# Replacements in a minibinder against a predicted bacterial transcriptional regulator

Target, a predicted transcriptional regulator from bacteria: MNKPTEAELEILSLLWEMKEASVRQIHERLAETKETGYTTTLKIMQIMHAKGLLDRDDQSRSHIYRAKIKKGDTQKSLLKNLMTTAFGGSSKNLVMQALGQDNPSREELDEIRAFLDDLEQKKS

Starting minibinder: SESERRYYMRIVEHLREMGREIAERAGGRFISMKLVVEYLVDILEQMVENGASEENIRILVYIIIFLYSQLKEKLRNQ

Every structure and binding effect described here was predicted by computation, not measured.

## F30Y, I31L, L35T

In the starting design, the first parent, binder F30 and I31 made backbone hydrogen bonds to target E6. I31 also touched target L9 and E10, while L35 lay against target L9, W16 and L78 and made a backbone hydrogen bond to Q75. The mutant was a far poorer predicted binder and could not be placed reliably. A small, polar threonine may have left the hydrophobic patch underfilled, though its effect was not isolated.

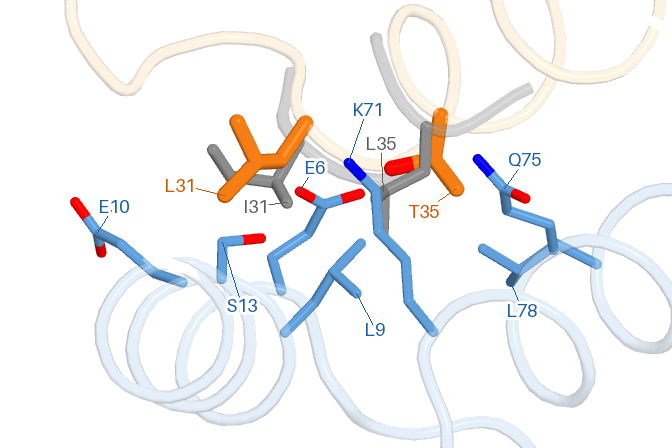
L35T and I31L near target E6, L9 and L78, with old side chains gray, new ones orange and target residues blue. The close-ups each come from a single predicted structure, whose polar contacts are dashed; some don't hold up in repeat predictions, and the text doesn't count them.

## R10E, E38N, E55Y

Binder E38 formed a salt bridge with target K71, E55 touched target P104, and R10 had no stable contact. This mutant was a poorer predicted binder than the parent. Y55 reached target L109, but E10 and N38 held nothing, and binder I11 left target L116. Losing the salt bridge was a plausible cost.

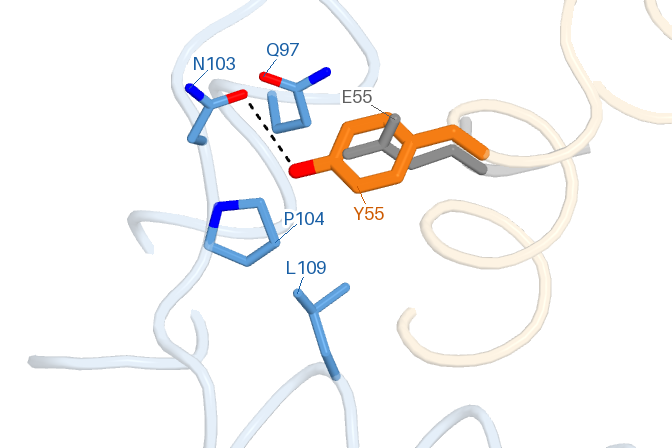
E55Y beside target P104 and L109.

## L35F, Y39L

On binder helix 2, L35 covered target L9, W16 and L78, and Y39 lay along target Q75, K76 and L79. Replacing both gave a far poorer predicted binder, with no dependable pose. Phenylalanine may have crowded the patch, or leucine may have covered less surface than the tyrosine ring.

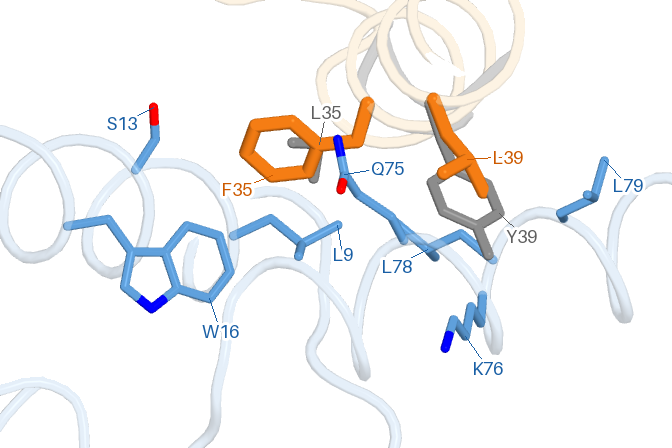
L35F and Y39L among target L9, W16, Q75 and L79.

## F30Y, L35Y

Binder F30 met target E6 through a backbone hydrogen bond, and L35 occupied the patch around target L9. The mutant was a far poorer predicted binder, and its position was uncertain. Threonine, phenylalanine and tyrosine at 35 had all accompanied large losses, suggesting a site suited to leucine, although none was tried alone.

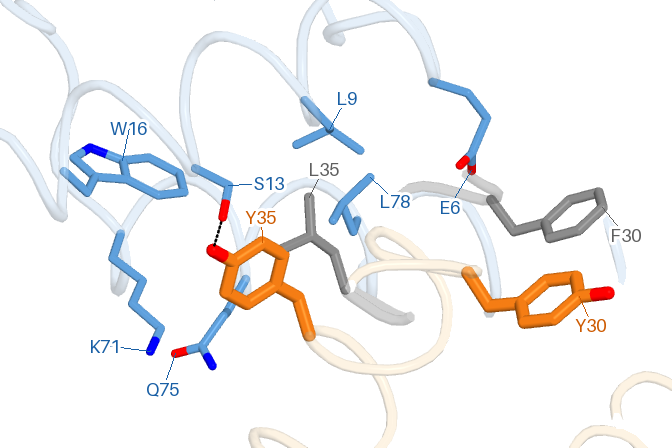
L35Y and F30Y near target E6, L9, W16 and L78.

## H14Q, E38Q, Y62F

Binder H14 touched target K123, E38 paired with target K71, and Y62 rested on target L94 and I112. The result was a poorer predicted binder. Q14 lost its contact, Q38 kept only a hydrogen bond to K71, F62 touched only L94, and binder I11 left target L116. Several small losses probably added up.

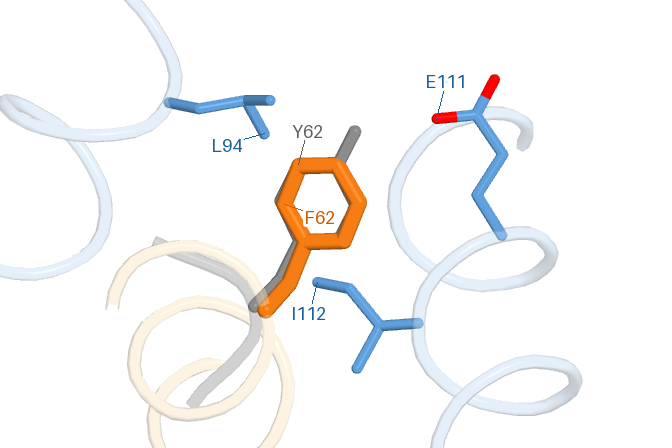
Y62F beside target L94 and I112.

## F30L, I59V

Binder F30 had its backbone bond to target E6, while I59, on helix 3, touched target A98, P104 and I112. The mutant was about as good a predicted binder as the parent, which was retained. L30 kept the bond, which needs no aromatic ring. In a shifted pose, V59 met target V95 and binder Y62 replaced I11 against target L116, so gains and losses may have cancelled.

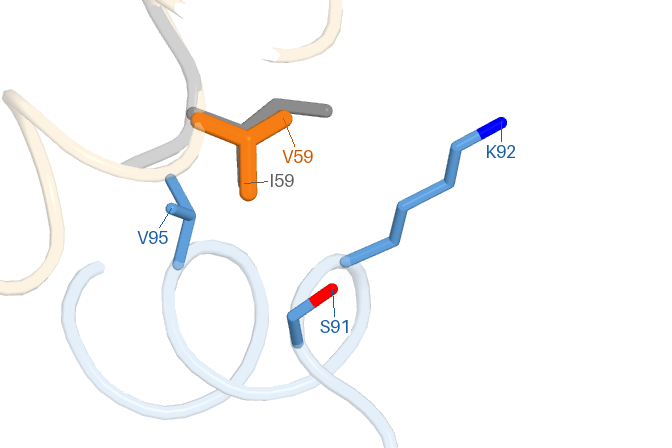
I59V near target S91, K92 and V95, with the old binder overlaid on the new pose.

## Y8F, V36F

Binder Y8 only grazed target L116, whereas V36 sat against target L78 and L79. This pair made a far poorer predicted binder, and no trustworthy complex emerged. The likelier cause was the large ring at 36, which could have pushed helix 2 away from the target.

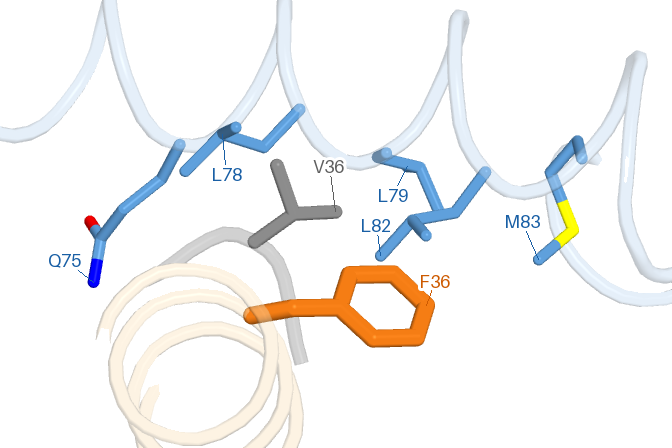
V36F facing target L78, L79 and L82.

## G27L, N56S, Y62R, I63V

Binder G27, in a loop, had no stable contact, and N56 brushed target Q97. Y62 touched target L94 and I112, and I63 touched target L94 and V95. The mutant was a better predicted binder and became the parent. The pose moved: V63 kept V95, the other three new residues had no consistent partner, and binder I11 left target L116. These contacts did not explain the gain.

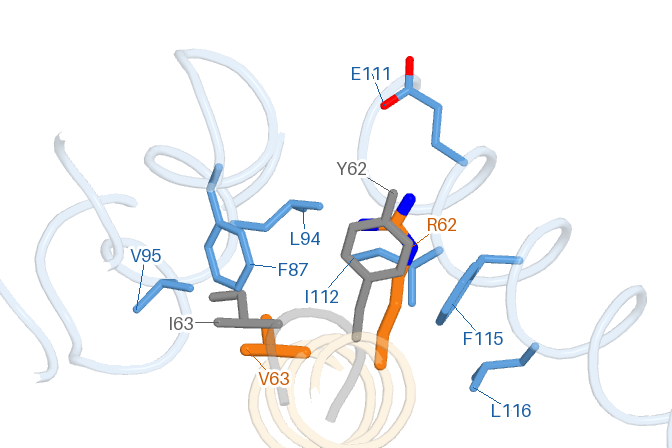
Y62R and I63V near target L94, V95 and I112.

## I59V, Q78S

In the new parent, binder I59 touched target I112, and the terminal Q78 had no lasting contact. The replacements yielded a better predicted binder, and both were kept. The pose shifted again, with V59 on target V95 and S78 still free. The smaller side chain may have let helix 3 settle, but I59V had earlier appeared in a neutral mutant, so any benefit seemed to depend on context.

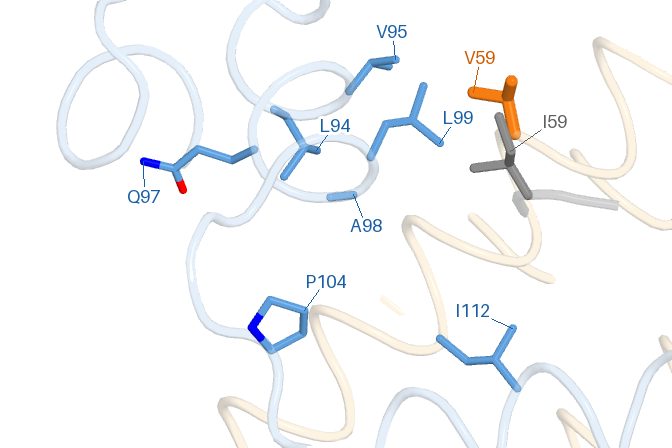
I59V among target V95, L99 and I112.

## G28S, I31P, V59I

Binder G28 grazed target E10, and V59 touched target V95. I31 lay on target L9 and E10, with a backbone hydrogen bond to E6. The mutant was a poorer predicted binder. In a shifted pose, P31 touched the same three residues without the bond, I59 met target L99, and S28 stayed marginal. Binder R10 paired with target E120 and I11 regained target L116, but binder R58 came close to target R113. Repulsion between those arginines may have outweighed the gains.

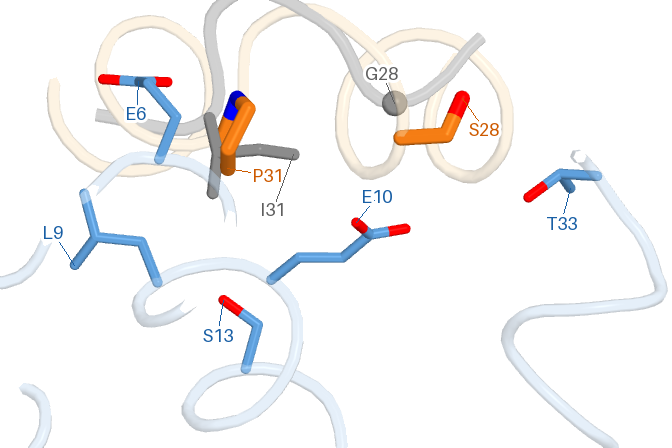
I31P and G28S near target E6, L9, E10 and T33.

## R29K, I31P, L60M

Binder R29 brushed target E6, I31 engaged target E6, L9 and E10, and L60 had no stable partner. This mutant was a better predicted binder and took over as parent. K29 remained peripheral, P31 nestled against E6, L9 and E10, and M60 reached target L99. As the pose shifted, binder F30 settled against target E6 and binder N50 hydrogen-bonded to target D102. Proline often suits the start of a helix, and flexible methionine can reach a nearby leucine. Since I31P had also appeared in a losing mutant, it probably needed the right company.

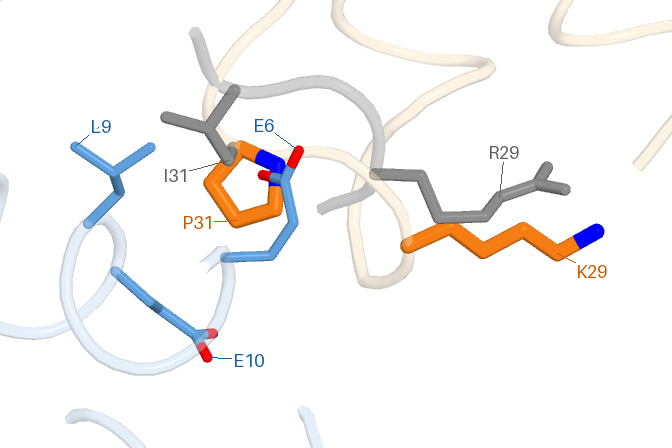
I31P and R29K near target E6, L9 and E10, with the old binder overlaid on the new pose.

## F30Y, L40T

Binder F30 rested on target E6, and L40 on target L79. The mutant was a poorer predicted binder. Both new residues kept those partners, so the contacts gave no clear reason. Threonine may have offered L79 less hydrophobic surface.

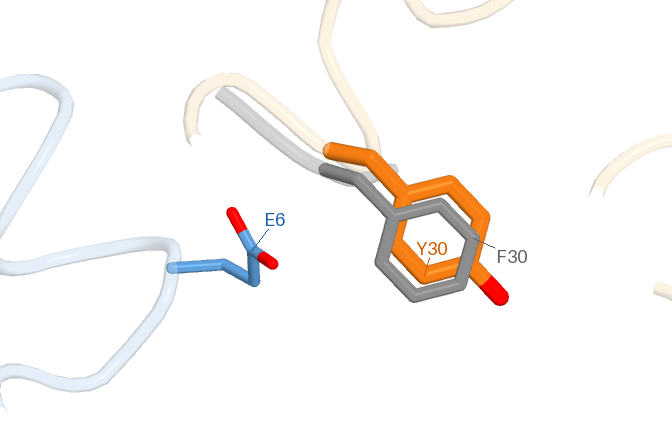
F30Y beside target E6.

## E38I, R62M, V63T

Binder E38 paired with target K71. R62 by now lay on target L116 and formed salt bridges with D117 and E120, while V63 skimmed target M83, V95, I112 and L116. The outcome was a far poorer predicted binder. I38 only grazed target Q75, M62 held nothing, and T63 touched target F87. Binder N50 and S53 also lost hydrogen bonds to target D102 and N103. Removing salt bridges from both helices probably did much of the damage.

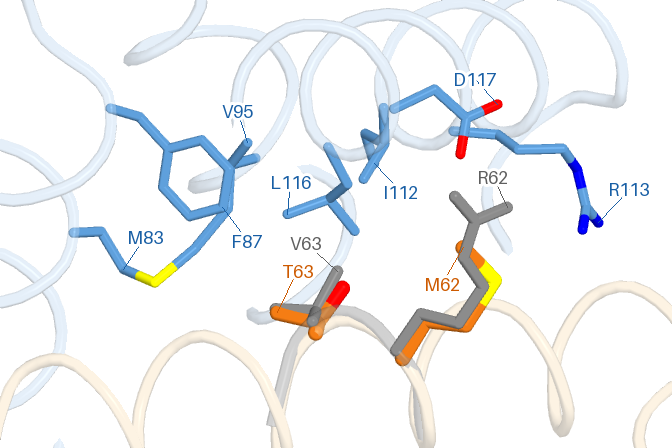
R62M and V63T near target F87, L116 and D117.

## F30L, I43R, M47V, Q70M

Binder F30, M47 and Q70 touched target E6, D102 and A86, respectively, and I43 brushed target L79 and L99. The mutant was a poorer predicted binder. L30 and V47 kept their partners, R43 paired with target D102 and hydrogen-bonded to the backbone of L99 and Q101, and M70 added target L82 and F87. However, binder L67 lost target L82 and M83, and F66 lost target A86. The new contacts may have come at the expense of better packing along helix 3.

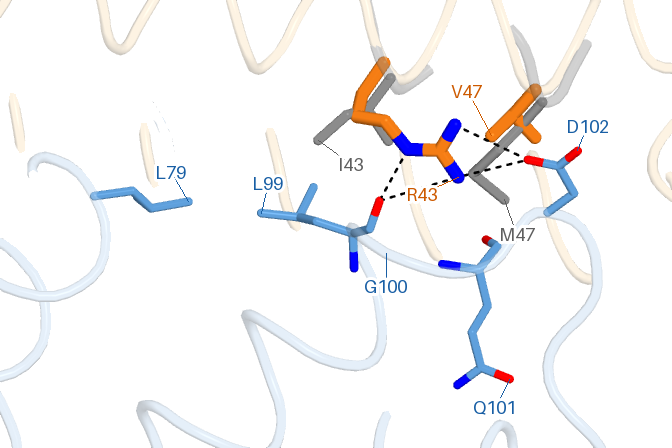
I43R and M47V near target L99, Q101 and D102.

## K29R, P31I

Binder K29 grazed target E6, and P31 touched target E6, L9 and E10. Restoring the starting residues while keeping M60 gave a poorer predicted binder. The backbone hydrogen bonds to E6 returned, but the pose moved, F30 stopped packing against E6, and binder N50 lost target D102. Thus K29 and P31 mattered as a pair, most likely because proline helped set the binder's orientation.

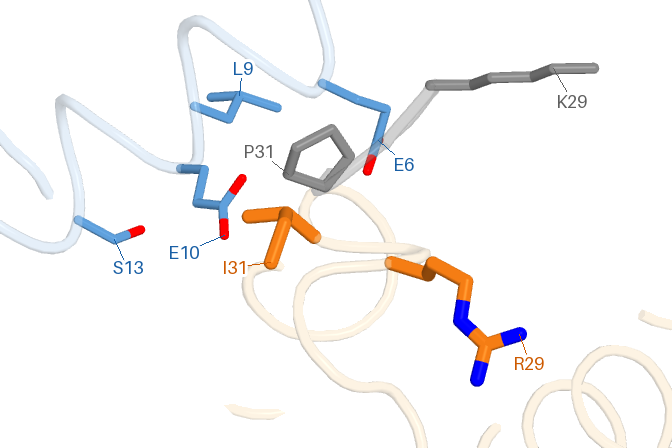
P31I and K29R near target E6, L9 and E10.

## E4V, H14E, V59I

Binder E4 and H14, on helix 1, had no stable contacts, and V59 now touched target L109 and I112. The mutant was a comparable predicted binder, and the parent stayed. V4 and E14 remained free, I59 kept both partners, and binder V63 gained target V95. In this pose, position 59 appeared to accept either branched side chain.

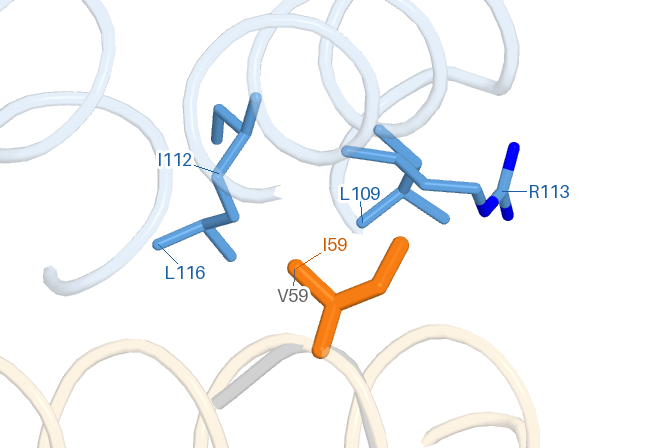
V59I beside target L109 and I112.

## F30Y, S32K, S53N, F66L

Binder F30 touched target E6, S32 hydrogen-bonded to E6 and touched target L78, and S53 hydrogen-bonded to target N103. F66 sat among target A86, F87, F115, L116 and L119. The mutant was a far poorer predicted binder. Y30 barely reached E6, K32 lay against target E6, L9 and L78 without hydrogen bonds, and N53 and L66 had no stable partners. Losing either the aromatic anchor or the serine bonds could have been costly.

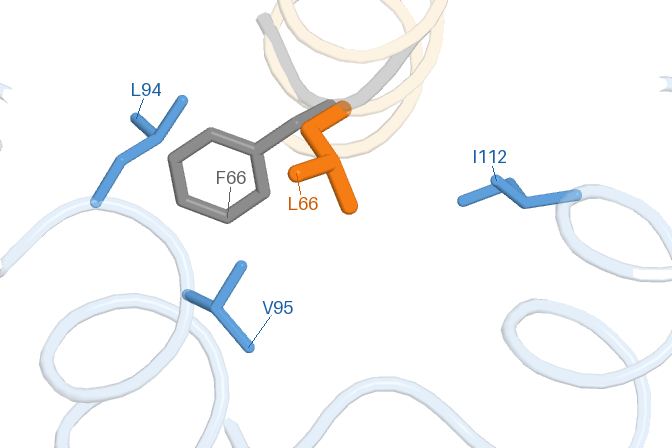
F66L near target L94, V95 and I112, with the old binder overlaid on the new pose.

## S32N, Q70F

Binder S32 hydrogen-bonded to target E6 through backbone and side chain, and Q70 touched target A86. These replacements produced a far poorer predicted binder. N32 kept target L78 but lost E6, as did binder F30, while F70 added target L82. Both replacements tried at 32 had lost the E6 bonds, suggesting that serine fitted especially well, although a penalty from F70 could not be excluded.

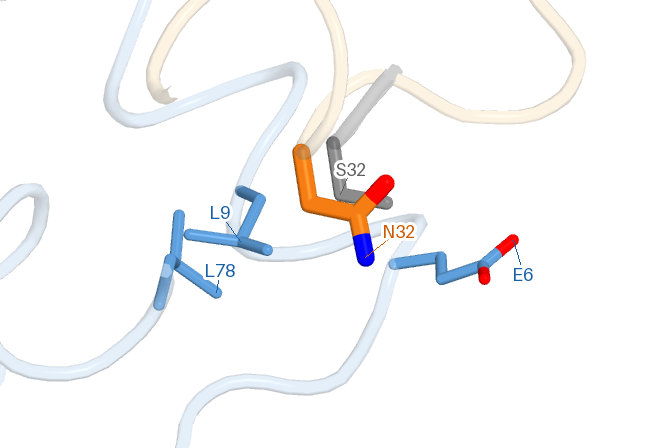
S32N near target E6, L9 and L78.

## The resulting design

The best design was the R29K, I31P, L60M mutant, which also inherited G27L, N56S, I59V, Y62R, I63V and Q78S. It was a far better predicted binder than the start, with a confidently modelled interface.

Its sequence: SESERRYYMRIVEHLREMGREIAERALGKFPSMKLVVEYLVDILEQMVENGASEESIRVMVRVIIFLYSQLKEKLRNS

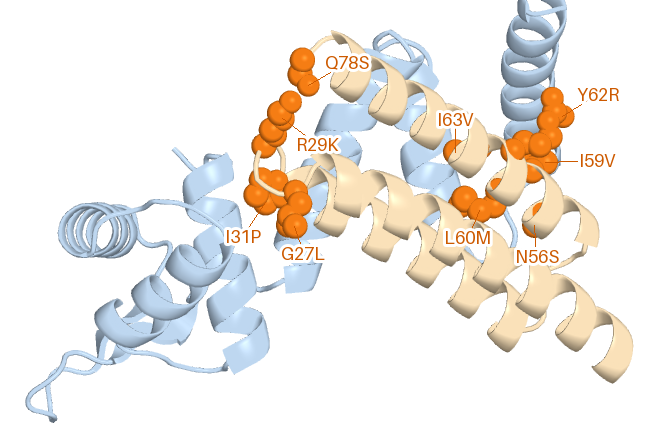
The final complex, with the target pale blue, the binder pale orange and side chains that differ from the start as orange spheres.

## What the predictions favored

Binder helices 2 and 3 carried the interface. Because replacements always came in groups, the preferences at single positions are inferences.

On helix 2, the predictions favored proline at 31 alongside K29 and M60, and serine at 32 to hydrogen-bond with target E6. Aliphatic L35, V36 and L40, with the ring of Y39, covered the surface around target L9, W16, L78 and L79, and an acid at 38 paired with target K71. Small polar residues at binder 50 and 53 held target D102 and N103.

On helix 3, they favored valine or isoleucine at 59, methionine at 60 for target L99, arginine at 62 for target D117 and E120, and phenylalanine at 66 for the hydrophobic cluster around target F87 and F115.

The changes to avoid were aromatic rings at binder 35 or 36, threonine at 35 or 40, larger side chains at 32, a smaller one at 66, and loss of charge at 38 or 62.